Scientist: The target is methylmalonyl-CoA epimerase from candidate phyla bacteria, with this sequence: MKLHHVGIAVQDMERALAPFRMLGLQESERGTMDNLAISMVQAGESRLEFLQPLGQGPVQRFLERRGAGIHHLAFATPDIEAALDRLKQQGAELIDKRPHRGFGGHLVAFIHPRSFAGLLVELVEVKQEGGSAIESETET

The starting nanobody, numbered sequentially along its chain, is: EVQLVESGGGLVQTGDSLRLSCAASGSLFRIYPAAWFRQAPGKQRELVARVEVDGSTEYADFAKVRFTISRDTAKQTVYLQMSSLRPEDTAVYYCAVETDMRYYWGQGTQVTVSS

Predicted complex (target, then binder):
């Protein structure tokens, strides 16, 4: 599996994005989902996913207790159902037993942090196609 | 997969008591906090009470004296005992499980308190 993105909780999207523009990193996608403002910044073959809560919710509670910072790690898989089945058989504690559509339309699922040394881990389904497999589904 | 089903709502009079129940399915109930929220007509949904996995509780100011949240882990159920109900408590009451990324919600149960 490859690292697909790093999810980062932030209080203010534009203040968070500005330093990365100084590094020459550019926003590739922006939107809202689940009461979060979301921005993706391309960083080589991976991405930074910035999450700004738009109201009360778990990401807002994260900010209140931990401050801005890394919220989760996401790994790309060609077959998320098979990956979840394998993780379950190996004793991982799944938050999502079945995948659902996440930001950008990819199938996603979260695994409980207890199974990954306290890290919140996400699986993202990315079908492998020639060349740029990670982004192929978002270019329709 | 988590499903939450609220029950116990209805029409009552000022001063009455009601007990709301929320039955949960799936494993998330045992590992995440549960909560009750309410939404009155024309208002934003607001926290009523939260119960952590360890049993510790948090209440909104309006609920602190009159309402009690509790959980029964064996039955996978969270309760809201409401006492001394007032017309301003009229709302749809929602059960929730709070994970790291989002809430999982029930469909809600209506509570209407007549004067």
């Amino acid at each position: 599996m490859k690292l697909h993105h790093v999810g980062i909780a932030v209080q203010d999207m534009e203040r968070a994005l500005a330093p990365f523009r100084m590094l020459g990193l550019q926003e590739s996608e922006r939107g809202t989902m689940d009461n979060l403002a979301i921005s993706m910044v391309q960083a080589g073959e991976s991405r930074l996913e910035f999450l700004q809560p738009l109201g009360q919710g778990p990401v807002q509670r994260f900010l209140e207790r931990r401050g801005a910072g890394i919220h989760h790690l996401a790994f790309a898989t060609p077959d998320i159902e098979a990956a979840l089945d394998r993780l379950k058989q190996q004793g991982a504690e799944l938050i999502d037993k079945r995948p659902h559509r996440g930001f950008g339309g990819h199938l996603v699922a979260f695994i409980h942090p207890r199974s990954f040394a306290g890290l919140l881990v996400e699986l993202v389904e990315v079908k492998q196609e020639g060349g740029s497999a990670i982004e192929s589904e978002t270019e329709t | 997969e988590v499903q939450l089903v609220e029950s116990g709502g209805g029409l009552v009079q000022t001063g009455d008591s009601l007990r709301l129940s929320c039955a949960a399915s799936g494993s998330l109930f045992r590992i995440y906090p549960a909560a009750w929220f309410r939404q009155a007509p024309g208002k934003q949904r607001e926290l009523v009470a939260r119960v952590e996995v360890d049993g510790s509780t948090e209440y909104a100011d309006f609920a602190k004296v009159r309402f009690t949240i509790s959980r029964d882990t064996a039955k996978q159920t969270v309760y809201l005992q409401m006492s001394s109900l007032r017309p301003e408590d009229t709302a749809v009451y929602y059960c929730a499980v709070e994970t790291d990324m989002r809430y999982y919600w029930g469909q809600g149960t209506q509570v209407t308190v007549s004067s």

Colleague: The structures and binding outcomes are all predictions, with no measured affinities behind them.

Scientist: What does the binder mutation L28→H in CDR1 do?

Colleague: L28 rests against the target's I95. Histidine is predicted to diminish binding relative to the parent, meaning the best design so far, so leucine stays. No reliable binding arrangement emerges, and a polar ring probably makes a poorer partner for isoleucine.

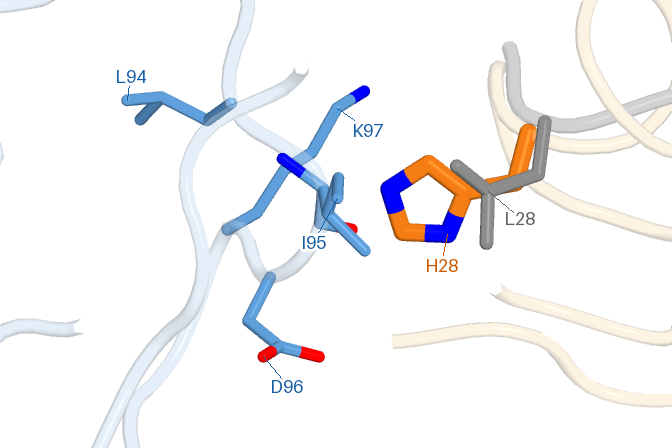
L28→H near the target's L94, I95, D96 and K97, with the old side chain gray, the new one orange and target residues blue. Each close-up shows one of several predicted models, with close polar atoms joined by dashes; the text counts only contacts that most of the models share.

Scientist: And E98→N in CDR3?

Colleague: E98 touches the target's P58 and R61, forming a salt bridge with the arginine. This candidate scores far below the parent and is dropped. Its position on the target becomes uncertain, plausibly because asparagine is shorter and lacks the negative charge.

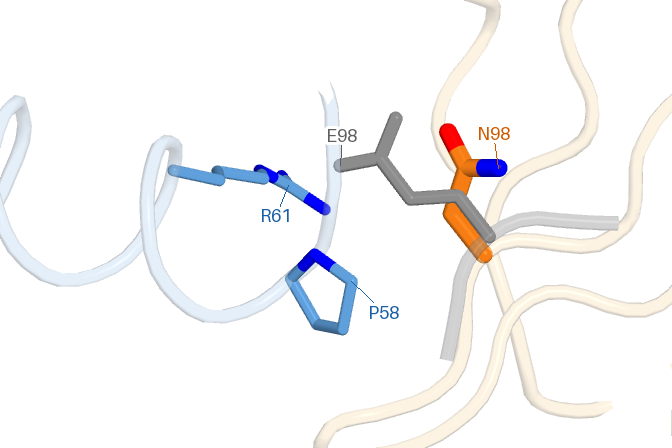
E98→N beside the target's P58 and R61.

Scientist: What about M101→I, also in CDR3?

Colleague: M101 lies against the target's L51 and F110. The mutation is predicted to be tolerated, but without a gain it isn't kept. Isoleucine retains F110 and trades L51 for I95 and L120. The binder's D100 gains contact with target P113, and its R102 a salt bridge with target D96, while its E98 stops nestling against P58 and R61. Gains and losses may cancel.

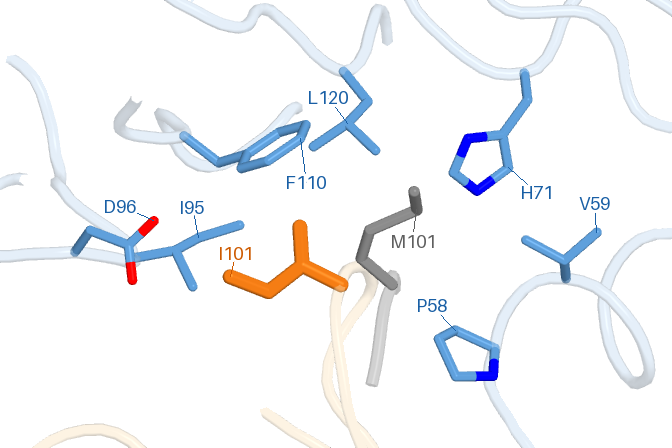
M101→I among target residues including I95, F110 and L120.

Scientist: How does A34→V in CDR1 fare?

Colleague: A34 has no consistent contact with the target. Valine is predicted to boost binding, and this candidate becomes the parent. V34 makes no lasting contact either, but the binder's R102 now meets the target's H100. The larger side chain might adjust how the loops sit, though the contacts don't establish that.

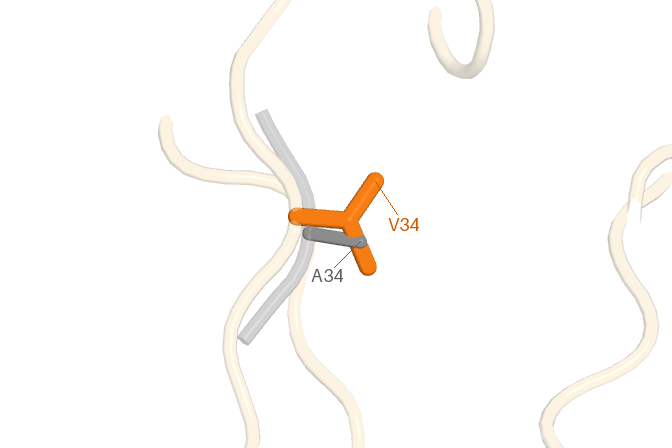
A34→V, with no target residue close enough to be drawn.

Scientist: Suppose the binder gets Y32→W in CDR1.

Colleague: Y32 leans on the target's I95 and H112. Predicted binding is much weaker with tryptophan, so tyrosine remains. The complex can't be modelled with confidence. The double ring may fit poorly, or something particular to tyrosine may be missed.

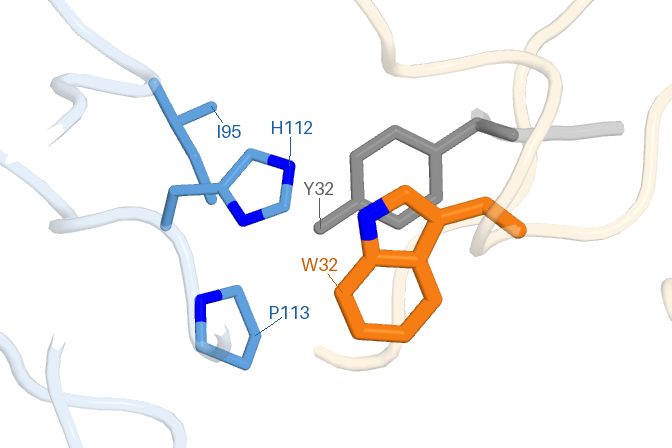
Y32→W near the target's I95, H112 and P113.

Scientist: And next door, I31→P?

Colleague: In this parent, I31 touches the target's H112. Proline is predicted to be severely damaging and is discarded. No dependable placement is found. Proline restricts the backbone and removes its amide hydrogen, which could distort CDR1.

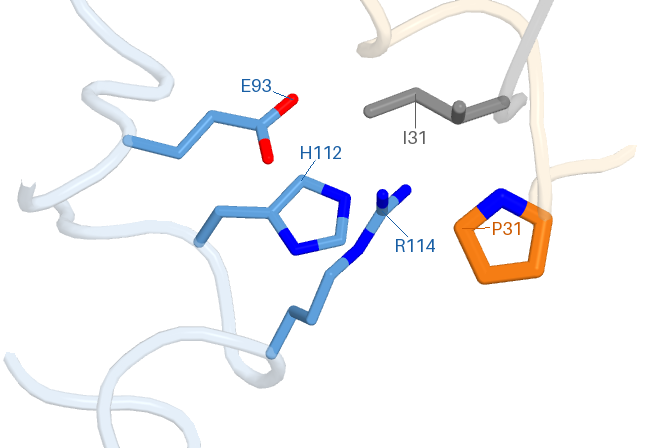
I31→P near the target's E93, H112 and R114.

Scientist: What happens with T57→A in CDR2?

Colleague: T57 doesn't regularly touch the target. The candidate scores about level with the parent, which stays. Alanine is also out of contact, so this side chain seems to contribute little.

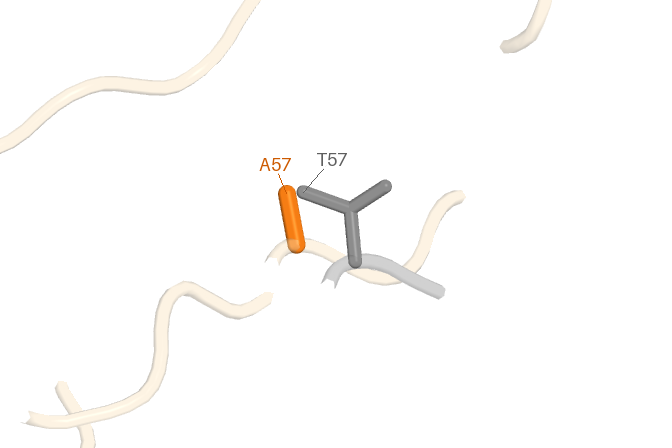
T57→A, with no target residue near enough to show.

Scientist: How about D100→T in CDR3?

Colleague: D100 makes a backbone hydrogen bond to the target's H71 and touches L120. The mutation is computed to be unfavorable and is left out. Threonine keeps the hydrogen bond but contacts the target's F62 instead of L120, and the binder's Y32 loses target H112. Losing the charge or branching near the backbone may shift the fit.

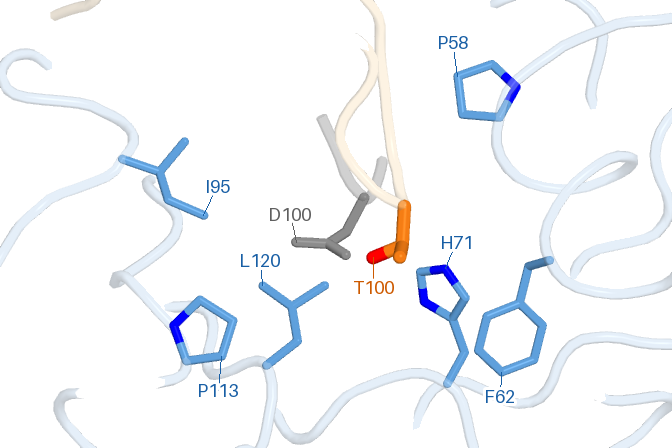
D100→T among target residues including F62, H71 and L120.

Scientist: Back in CDR1, what does Y32→F give?

Colleague: It removes only the hydroxyl from the ring lying against the target's I95 and H112. The candidate scores far below the parent and is set aside. Its binding geometry is unresolved. Since phenylalanine is smaller than tyrosine, excess bulk can't explain both mutations here, and the hydroxyl may matter.

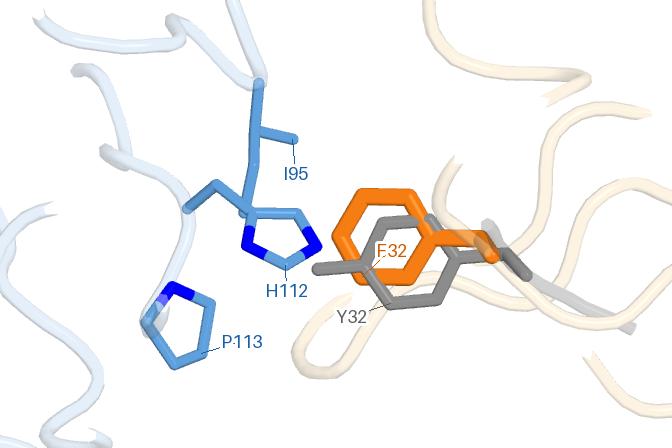
Y32→F near the target's I95, H112 and P113.

Scientist: And the binder's E98→A?

Colleague: That removes the glutamate touching target P58 and pairing with R61. Predicted binding is weaker, so E98 stays. Alanine has no persistent contact with the target. Both neutral replacements point to the salt bridge, though the contacts don't explain why asparagine fares worse.

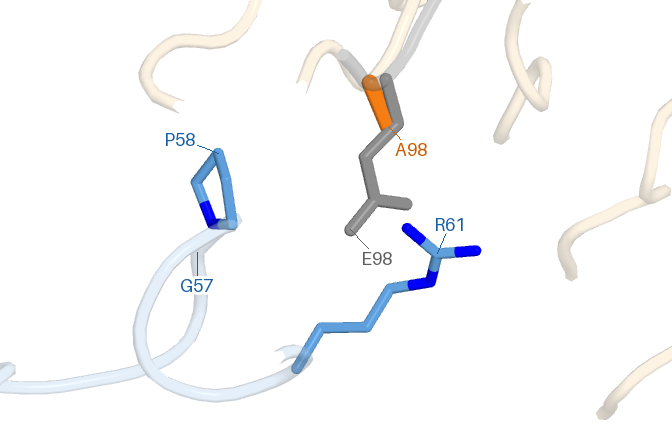
E98→A near the target's G57, P58 and R61.

Scientist: What about L28→M in CDR1?

Colleague: It swaps the leucine against target I95 for a flexible, unbranched chain. This is predicted to diminish binding and isn't retained. Methionine still reaches I95, but the binder's Y32 loses I95 and H112, and its D100 loses L120. Taken with the histidine result, this suggests that leucine's shape matters as well as its hydrophobicity.

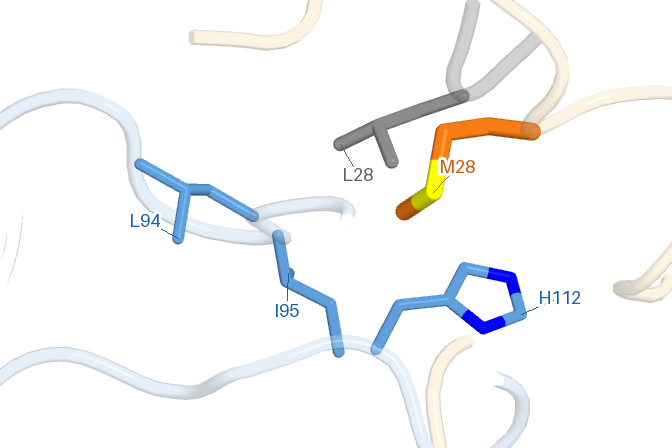
L28→M near the target's L94, I95 and H112.

Scientist: How does T99→R in CDR3 turn out?

Colleague: T99 sits against the target's I95 in this parent. Arginine is computed to be strongly unfavorable, so threonine stays. There is no trustworthy model of the complex, but a long, charged side chain probably crowds this nonpolar contact.

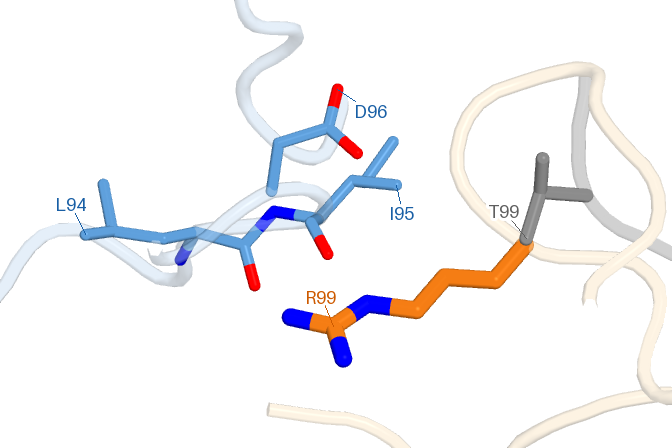
T99→R laid onto the parent's pose, near the target's L94, I95 and D96.

Scientist: And I31→L in CDR1?

Colleague: The isoleucine touches target H112. Its isomer is predicted to be advantageous and joins V34 in the new parent. Leucine contacts the target's E93 and R114 as well as H112. Branching farther from the backbone likely lets it cover more of this surface.

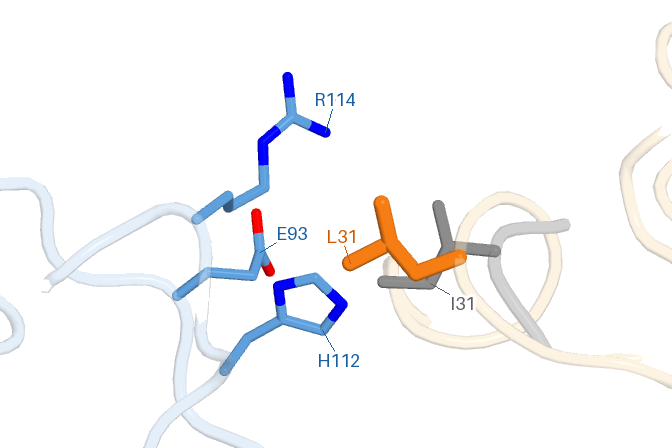
I31→L beside the target's E93, H112 and R114.

Scientist: What does D100→E in CDR3 do?

Colleague: D100 has its backbone hydrogen bond to target H71 and its contact with L120. Predicted binding is stronger with glutamate, which is carried forward. It keeps both interactions and adds the target's P113, although the binder's E52 loses a salt bridge to target R65. The extra methylene seems to add reach while preserving the charge that threonine lacks.

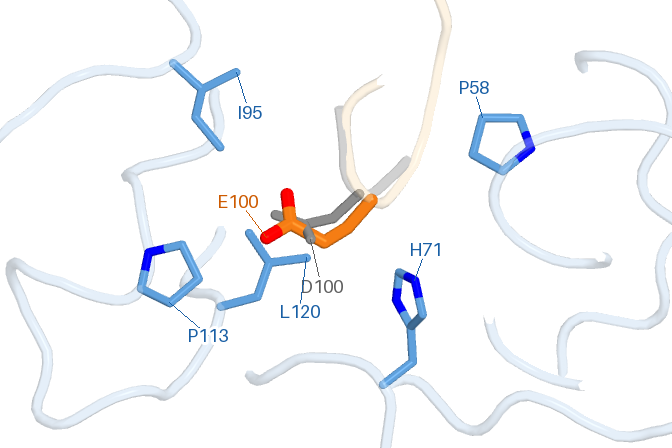
D100→E among target residues including H71, P113 and L120.

Scientist: With this parent, how does Y32→W fare?

Colleague: The binder's Y32 still rests on target I95 and H112. Tryptophan is again predicted to be severely damaging and is rejected. The binder can't be placed with certainty, so the accumulated mutations apparently don't help accommodate this ring.

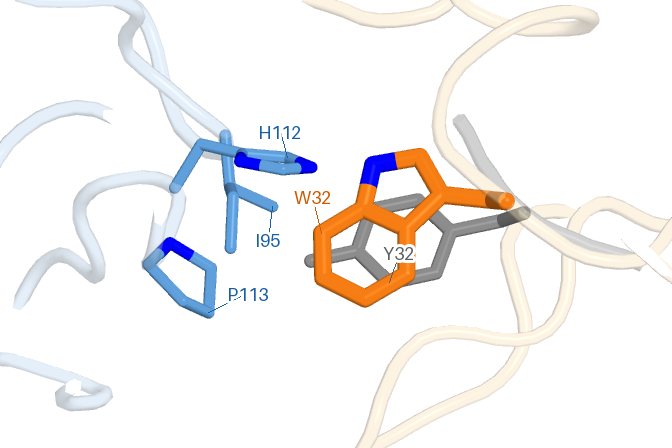
Y32→W near the target's I95, H112 and P113.

Scientist: And R102→Y in CDR3?

Colleague: R102 lies against the target's H100 and hydrogen bonds to it. Predicted binding is essentially unchanged, so arginine stays. Tyrosine loses the hydrogen bond but touches the target's D34, H100 and F110, while the binder's M101 gains target L36. Broader contact may simply offset the lost bond.

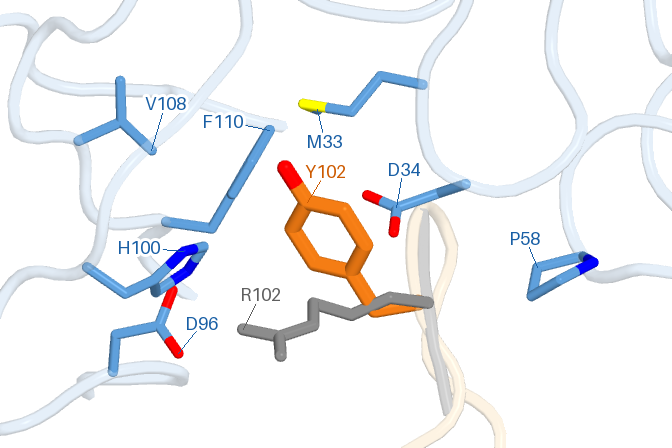
R102→Y among target residues including D34, H100 and F110.

Scientist: What about Y32→F in the current parent?

Colleague: Once more the binder's ring against target I95 and H112 loses its hydroxyl. The candidate scores far below the parent and isn't kept. This time phenylalanine is seen holding both contacts, but the binder's E100 loses target P113 and L120. The hydroxyl may help position CDR3, though no hydrogen bond from it to the target is evident.

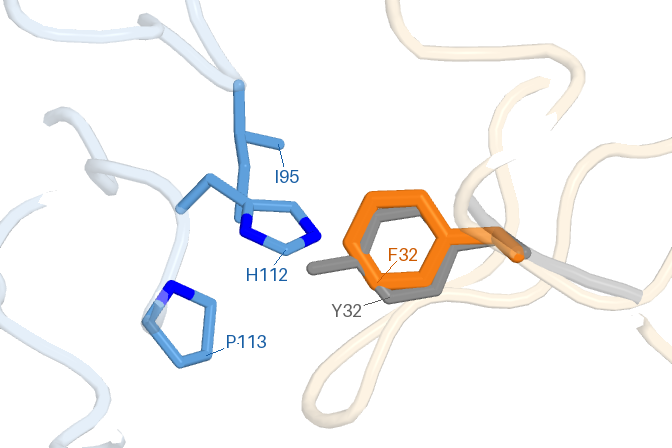
Y32→F beside the target's I95, H112 and P113.

Scientist: And E52→R in CDR2?

Colleague: E52 forms a salt bridge with the target's R61. Reversing its charge is computed to be unfavorable, so glutamate remains. The new arginine sits close to R61 and probably repels it. The binder's L31 also loses target R114, and its E98 loses target P58.

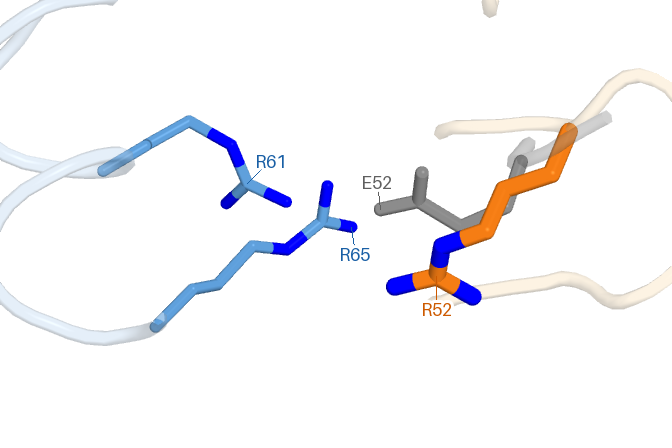
E52→R near the target's R61 and R65.

Scientist: Which design comes out best overall?

Colleague: The one combining A34→V, I31→L and D100→E. Its predicted binding is much stronger than the starting design's, and its interface is modelled with confidence. Its sequence is: EVQLVESGGGLVQTGDSLRLSCAASGSLFRLYPVAWFRQAPGKQRELVARVEVDGSTEYADFAKVRFTISRDTAKQTVYLQMSSLRPEDTAVYYCAVETEMRYYWGQGTQVTVSS

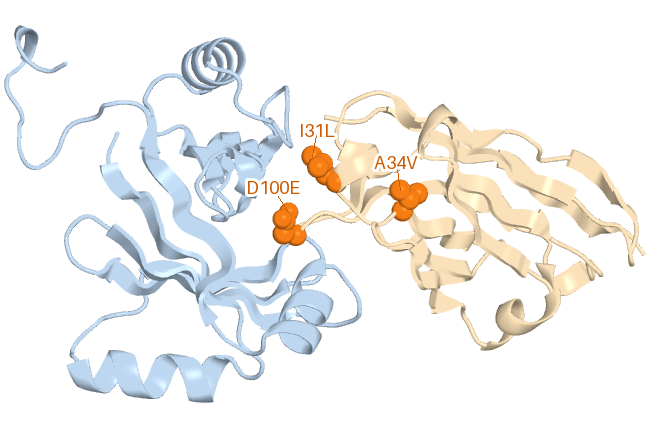
The final complex, with the target pale blue, the binder pale orange and the side chains that differ from the start as orange spheres.

Scientist: What does this target want from a binder?

Colleague: The predictions favor acidic side chains around the target's helical R61. The binder's E52, E58 and E98 form salt bridges with it, and the mutations at 52 and 98 support their importance.

Along the target's loops bearing I95 and H112, they favor closely fitting shapes: leucine at binder positions 28 and 31, and specifically tyrosine at 32. In CDR3, glutamate is preferred at 100, keeping the backbone hydrogen bond to target H71 while reaching P113 and L120. Valine at binder position 34 appears to help indirectly.

There is more freedom at binder position 101, where either methionine or isoleucine suits target F110, and at 102, where arginine or tyrosine can meet target H100. The binder's E1, S27, Y103 and Y104 also contact the target, but their preferences are untested.

The predictions argue against neutralizing the binder's E98, putting a positive charge at 52, or introducing proline at 31, arginine at 99 or threonine at 100. They also disfavor histidine or methionine at 28, and even the other aromatics tried at 32.